Target, a DUF4489 domain-containing protein from Clostridium: MNSKSNSIKCEHCKSNPCKCATDKHIDLTHPLTSSLLLSCSTGNGLSIFPNISTPITIASITIDTTCLCKPVIKIDFNSTINYQALISGGTAITPFTLIFELSKFCNDGAKVALGSWTYSIGSLLAATDITNSFNFTYCECSTCSACFVYTVDIVKFNNSILSGEGSIAEKISIITSNLSVLATSS

Starting design, a 68-residue minibinder: SYITEAEYKADKKLAKKLKKKAKKLEAKWLAIEQSDPDDKNIFNEGKPTVEEYNATLARIRAYEAAQQ

The site is a mostly β-strand surface, where target L86 and A169 offer nonpolar contact among the polar Q84, S88, D129 and K171, with S47, N82 and S173 to one side. The binder meets it with two helices and their connecting loop. All structures are computed, and every effect on binding is a call based on the modeled interface, not a measurement.

Step 1 is G46M+Y53V, in helix 2. Binder G46 grazes target L86, and binder Y53 rests on target S88. When the pair is modeled, the complex is strongly destabilized. M46 reaches target L86, but V53 keeps little contact with target S88, and binder E26 and L30 lose contacts on helix 1. The methionine may crowd the interface, or valine may be too short. The starting design remains the current lead.

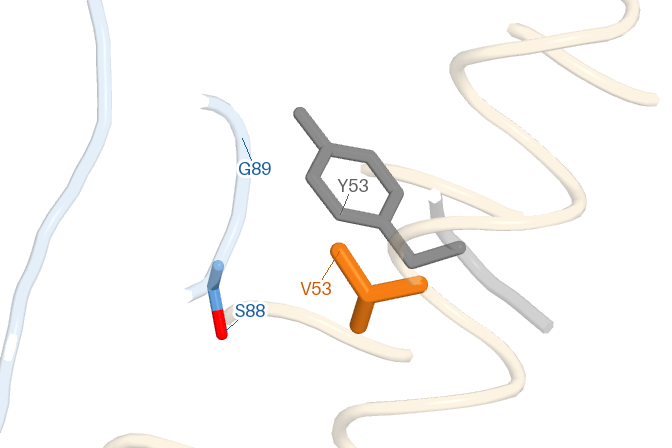
Y53V near target S88 and G89, with the old side chain gray, the new one orange and target residues blue. Here and below, any dashes link polar atoms that lie close in one sampled model; the description keeps to bonds found in a majority of the models.

Step 2 is W29F+E33D+N44D. In helix 1, W29 covers target Q84, L86 and A169 through K171. Loop residue E33 touches target S47, and N44 has no stable partner. Compared with the current lead, the variant is predicted to reduce affinity. F29 packs on the same residues, but neither aspartate holds a contact, and the backbone hydrogen bonds from binder positions 29 and 32 to target K171 disappear. A loosened loop is a plausible cause.

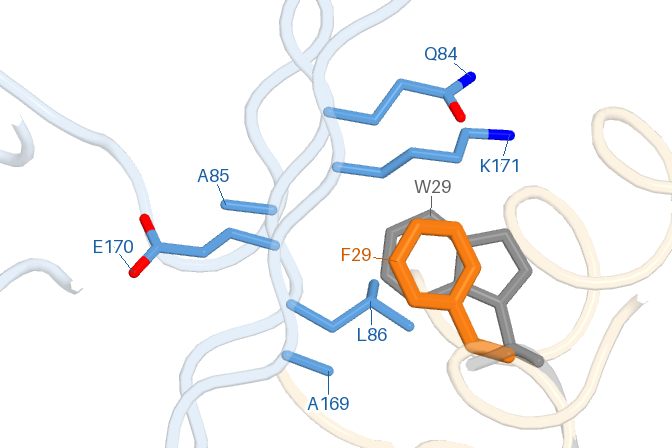
W29F beside target Q84, L86, A169 and K171.

Step 3 is K47F+Y53A, where binder K47 lies against target A127 and binder Y53 against target S88. The model suggests that this variant binds far less strongly than the current lead. It has no reliable placement, so contacts cannot explain the result, though it shares the loss of the Y53 ring with step 1.

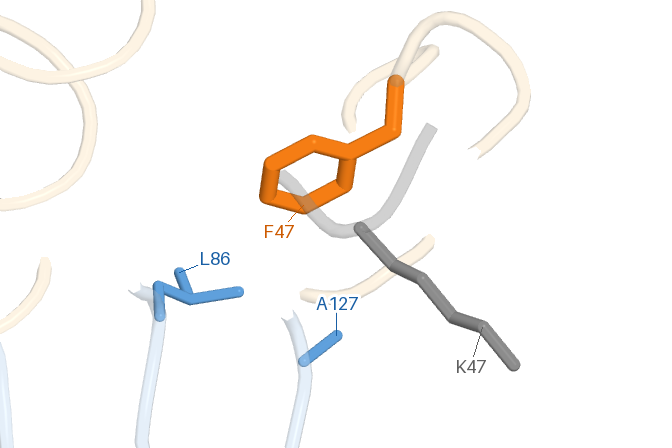
K47F near target L86 and A127, with the variant superposed on the earlier pose.

Step 4 is E33K+F43K+K47R. Binder E33 and K47 touch target S47 and A127, respectively, while F43 in helix 2 covers target L86, A127 and D129. With these replacements, predicted affinity drops sharply. The model finds no convincing arrangement. Putting a charge where a ring covered nonpolar surface could be costly, but that replacement is not isolated.

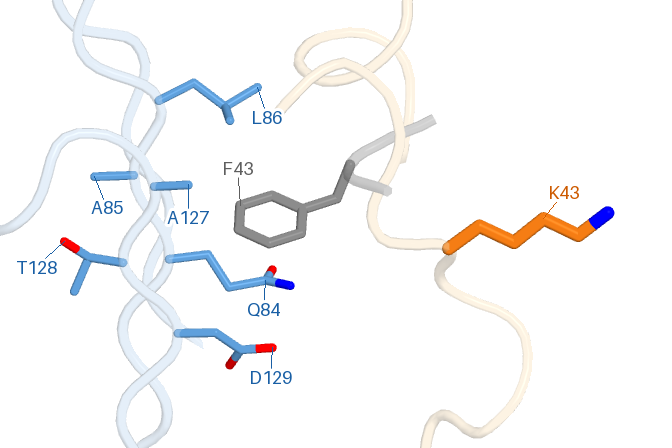
F43K near target L86, A127 and D129, with the variant overlaid on the earlier pose.

Step 5 is Q34K+K40E. Loop residue Q34 hydrogen-bonds to target N82 and S173 and, through its backbone, to target S47. Binder K40 forms a salt bridge with target D129. The computed affinity comes out about even with the current lead, which is retained. K34 keeps the backbone bond and the packing on target S173, and it bonds to target Q84 as binder D39 stops doing so. E40 has no lasting contact, suggesting that the salt bridge is dispensable.

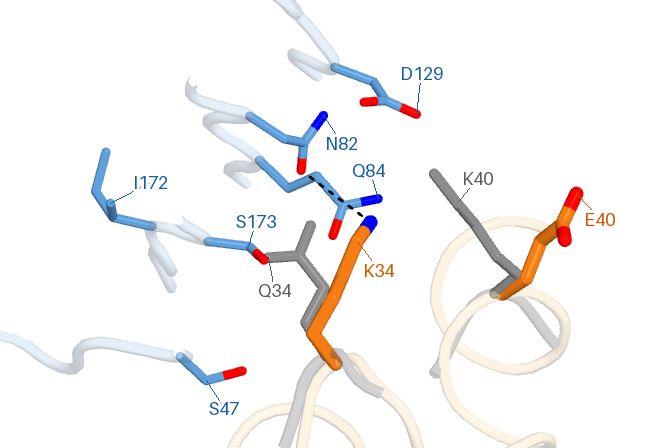
Q34K+K40E with target S47, Q84, D129 and S173.

Step 6 is Q34P+D39Y, replacing the same glutamine and a helix 2 aspartate that hydrogen-bonds to target Q84 and pairs with target K171. The variant is predicted to perform worse than the current lead. P34 merely packs on target S47, while Y39 keeps a bond to target Q84 and packs on target K171 without a charge pair. Proline lacks a backbone NH and restricts the loop, which may explain its lost hydrogen bonds.

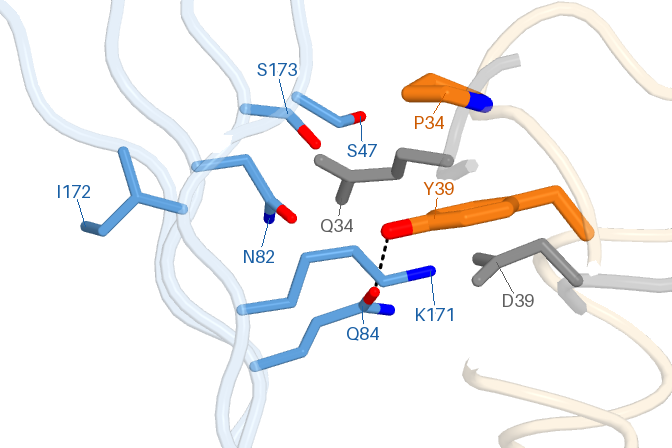
Q34P+D39Y with target S47, N82, Q84 and K171.

Step 7 is E26F+W29F+I32V. In helix 1, E26 lies on target L86 and A169 and hydrogen-bonds to target S88 and S167. Binder W29 spans target Q84, L86 and A169 through K171, and the backbones of W29 and I32 both bond to target K171. In the model, the complex is stabilized, and this variant becomes the current lead. F26 covers target L86 through S88 and S167 through A169, F29 and V32 preserve their predecessors' contacts, and binder V50 gains target I87. A ring probably suits this partly nonpolar patch better than a carboxylate, although the three replacements share the credit.

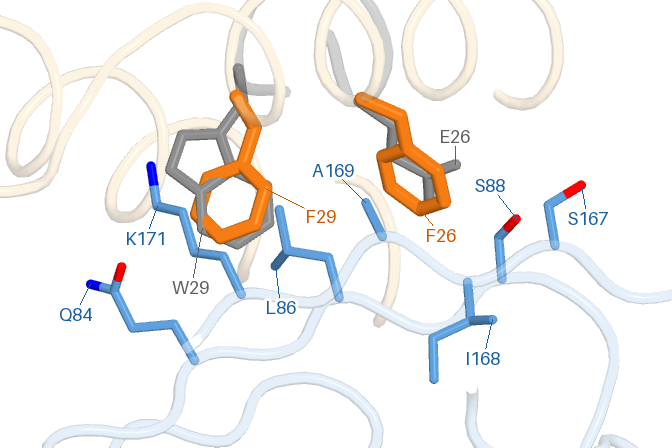
E26F+W29F against target L86, S88, I168, A169 and K171.

Step 8 is V32W+D39Y. The backbone of binder V32 and the side chain of D39 both engage target K171, and D39 also bonds to target Q84. The pair is predicted to reduce affinity greatly relative to the current lead. W32 only brushes target F49 and K171, Y39 hardly meets target Q84, and binder E33 leaves target S47. Two bulky rings may disrupt the close polar fit around the lysine.

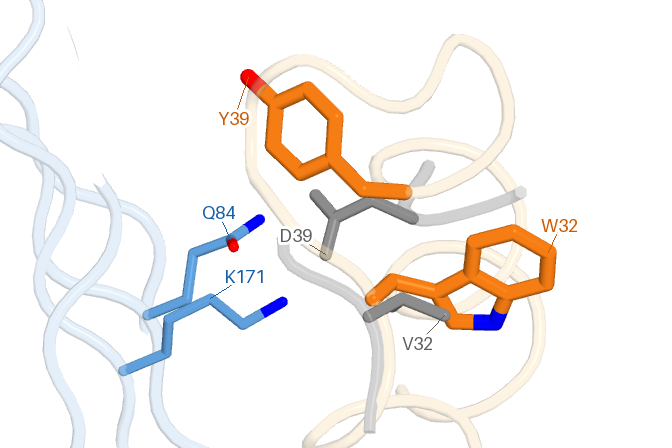
V32W+D39Y near target Q84 and K171.

Step 9 is F29M+F43M. Both rings contact target Q84 and L86, with F29 extending to target A169 through K171 and F43 to target A127 through D129. In the prediction, this variant seems to bind much more weakly than the current lead. The binder shifts, M29 retains only target L86, M43 has no consistent contact, and the loop loses its bond to target K171. Flexible nonpolar chains apparently cannot stand in for both flat rings.

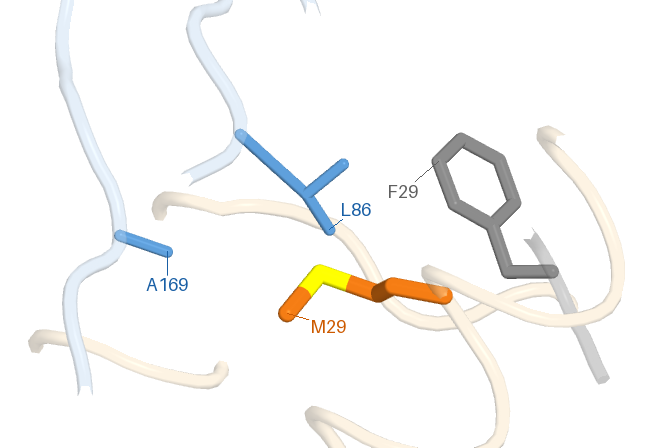
F29M near target L86 and A169, with the old binder superposed on the new pose.

Step 10 is F26A+F29L, replacing the two helix 1 rings that share target L86 and A169. Affinity is expected to fall steeply. No trustworthy pose emerges, but the smaller side chains would presumably leave much of this patch uncovered.

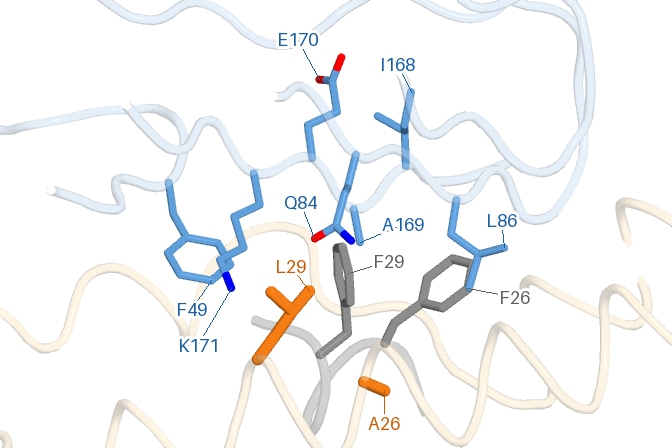
F26A+F29L with target L86, I168, A169 and K171.

Step 11 is F26L+F43I+N54S. Binder F26 and F43 both pack on target L86 and nearby strands, while N54 in helix 2 hydrogen-bonds to the backbone of target I87 and G89. The computed affinity comes out far behind the current lead. L26 loses only target I87, but I43 gives up target A127 through D129, and S54 makes no steady contact. Both backbone bonds to target K171 also vanish. The shorter side chains likely lack the necessary reach.

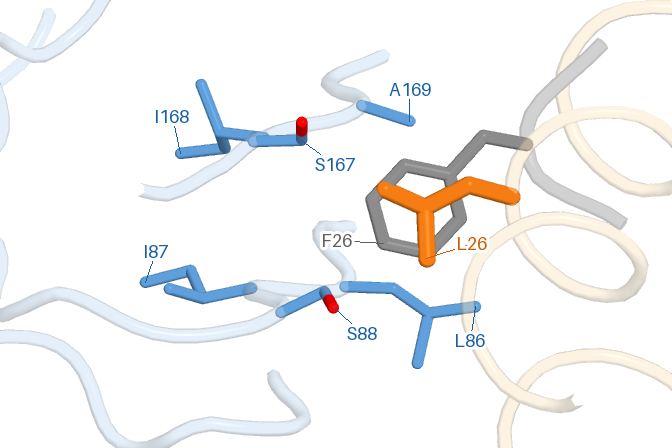
F26L against target L86, S88, I168 and A169.

Step 12 is F29Q+V50H+N54T. Binder F29 covers target Q84, L86 and A169 through K171, V50 sits on target L86, I87 and A126, and N54 bonds to the target backbone. The variant is predicted to perform far worse than the current lead. Its position is unresolved, though polar groups at two nonpolar contacts are a possible cause.

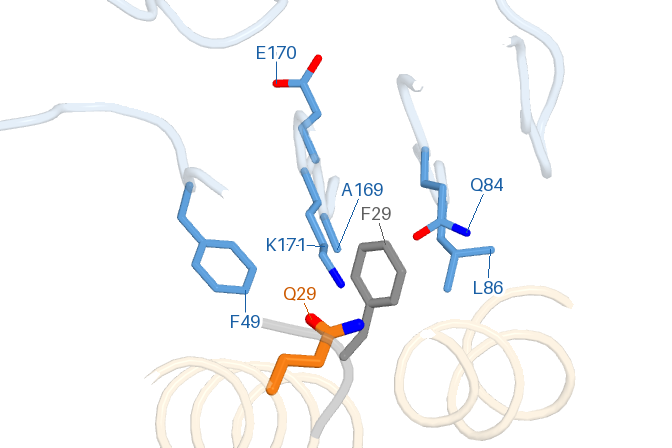
F29Q with target Q84, L86, A169 and K171.

Step 13 is E33N+F43H+Y53T. Binder E33 touches target S47, F43 covers target Q84, L86 and A127 through D129, and Y53 meets target S88 and G89. When modeled, the complex is greatly destabilized. Without a dependable pose the cause is uncertain, but histidine and threonine both offer less nonpolar surface than the rings they replace.

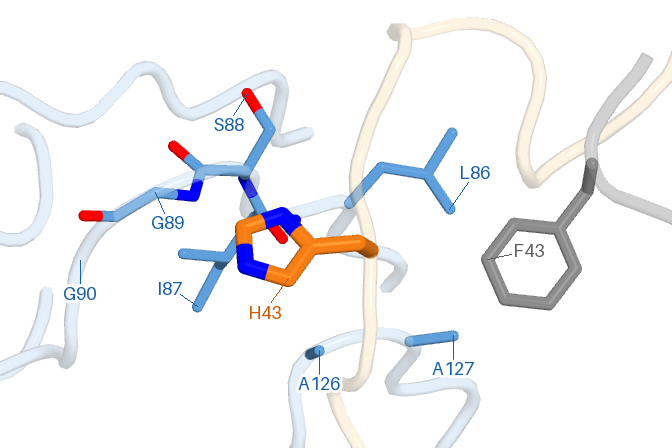
F43H near target L86, A126 and A127, with the variant placed on the earlier pose.

Step 14 is D39Y+L57M. Binder D39 links target Q84 and K171, whereas L57 in helix 2 only skims target G89. The pair is predicted to lower affinity drastically. The model cannot place it with confidence. Since L57 contributes little contact, suspicion falls on Y39, as in steps 6 and 8, although it never appears alone.

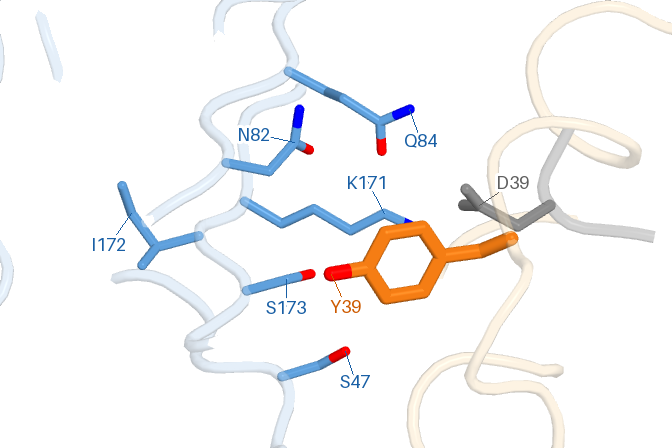
D39Y near target Q84 and K171, with the variant overlaid on the earlier pose.

Step 15 is V32Y+K47M+R61Y. Binder V32 makes its backbone bond to target K171, K47 rests on target A127, and R61 in helix 2 scarcely reaches target G89. The model suggests much weaker binding than for the current lead. There is no credible pose to explain this, although a large ring at binder position 32 echoes step 8.

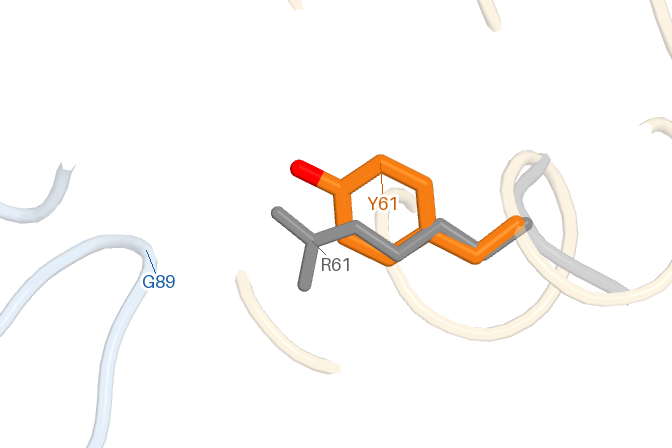
R61Y near target G89, with the variant superposed on the earlier pose.

Step 16 is Q34Y+D39N. Binder Q34 bonds to target S47 through its backbone and also contacts target S173, while D39 links target Q84 and K171. With this pair, predicted affinity increases, and the variant becomes the current lead. Y34 keeps the backbone bond and spreads over target N82, Q84, S173 and I175. N39 hydrogen-bonds to both of the aspartate's partners, while binder Y53 loses target G89. Broader packing with preserved polar links is the likely reason, though the two contributions cannot be separated.

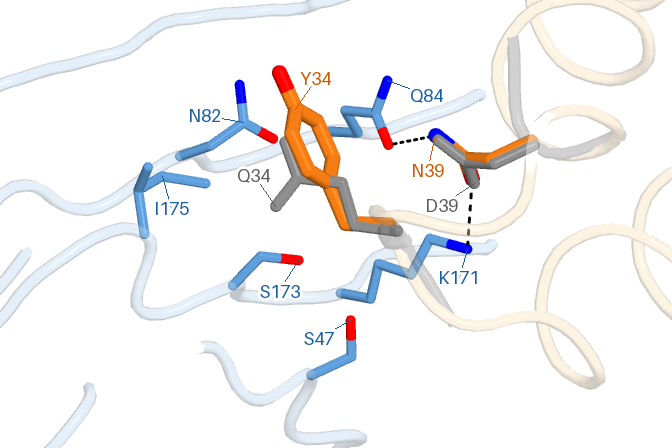
Q34Y+D39N with target N82, Q84, K171, S173 and I175.

The best design carries E26F+W29F+I32V+Q34Y+D39N, has a confidently modeled interface, and is predicted to bind far better than the start: SYITEAEYKADKKLAKKLKKKAKKLFAKFLAVEYSDPDNKNIFNEGKPTVEEYNATLARIRAYEAAQQ

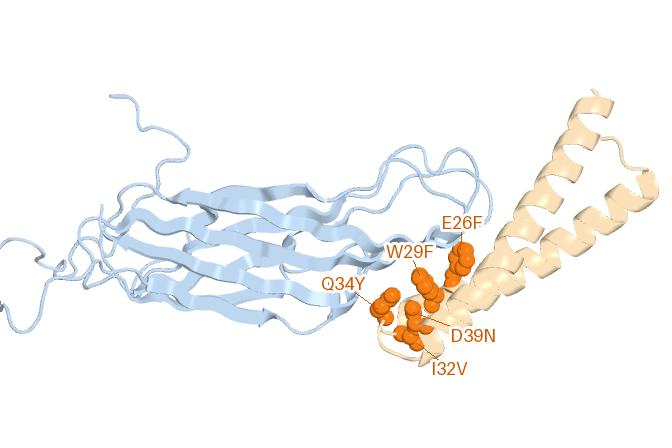
The final complex, with the target pale blue, the binder pale orange and the replaced side chains as orange spheres.

The predictions favor broad aromatic coverage of this target's strands: binder F26, F29 and F43 over the surface around target L86 and A169, Y34 toward target I175, and Y53 on target S88, supported by the small nonpolar V50. They also favor specific hydrogen bonds, from the backbone of binder positions 29 and 32 to target K171, from the loop at 33 and 34 to target S47, from a compact polar residue at 39 to target Q84 and K171, and from binder N54 to the backbone of target I87 and G89. Salt bridges appear less important. With the caveat that every replacement is made in combination, the predictions disfavor exchanging the rings for smaller, flexible or polar side chains, shortening binder N54, placing large rings at binder positions 32 or 39, and putting proline at 34.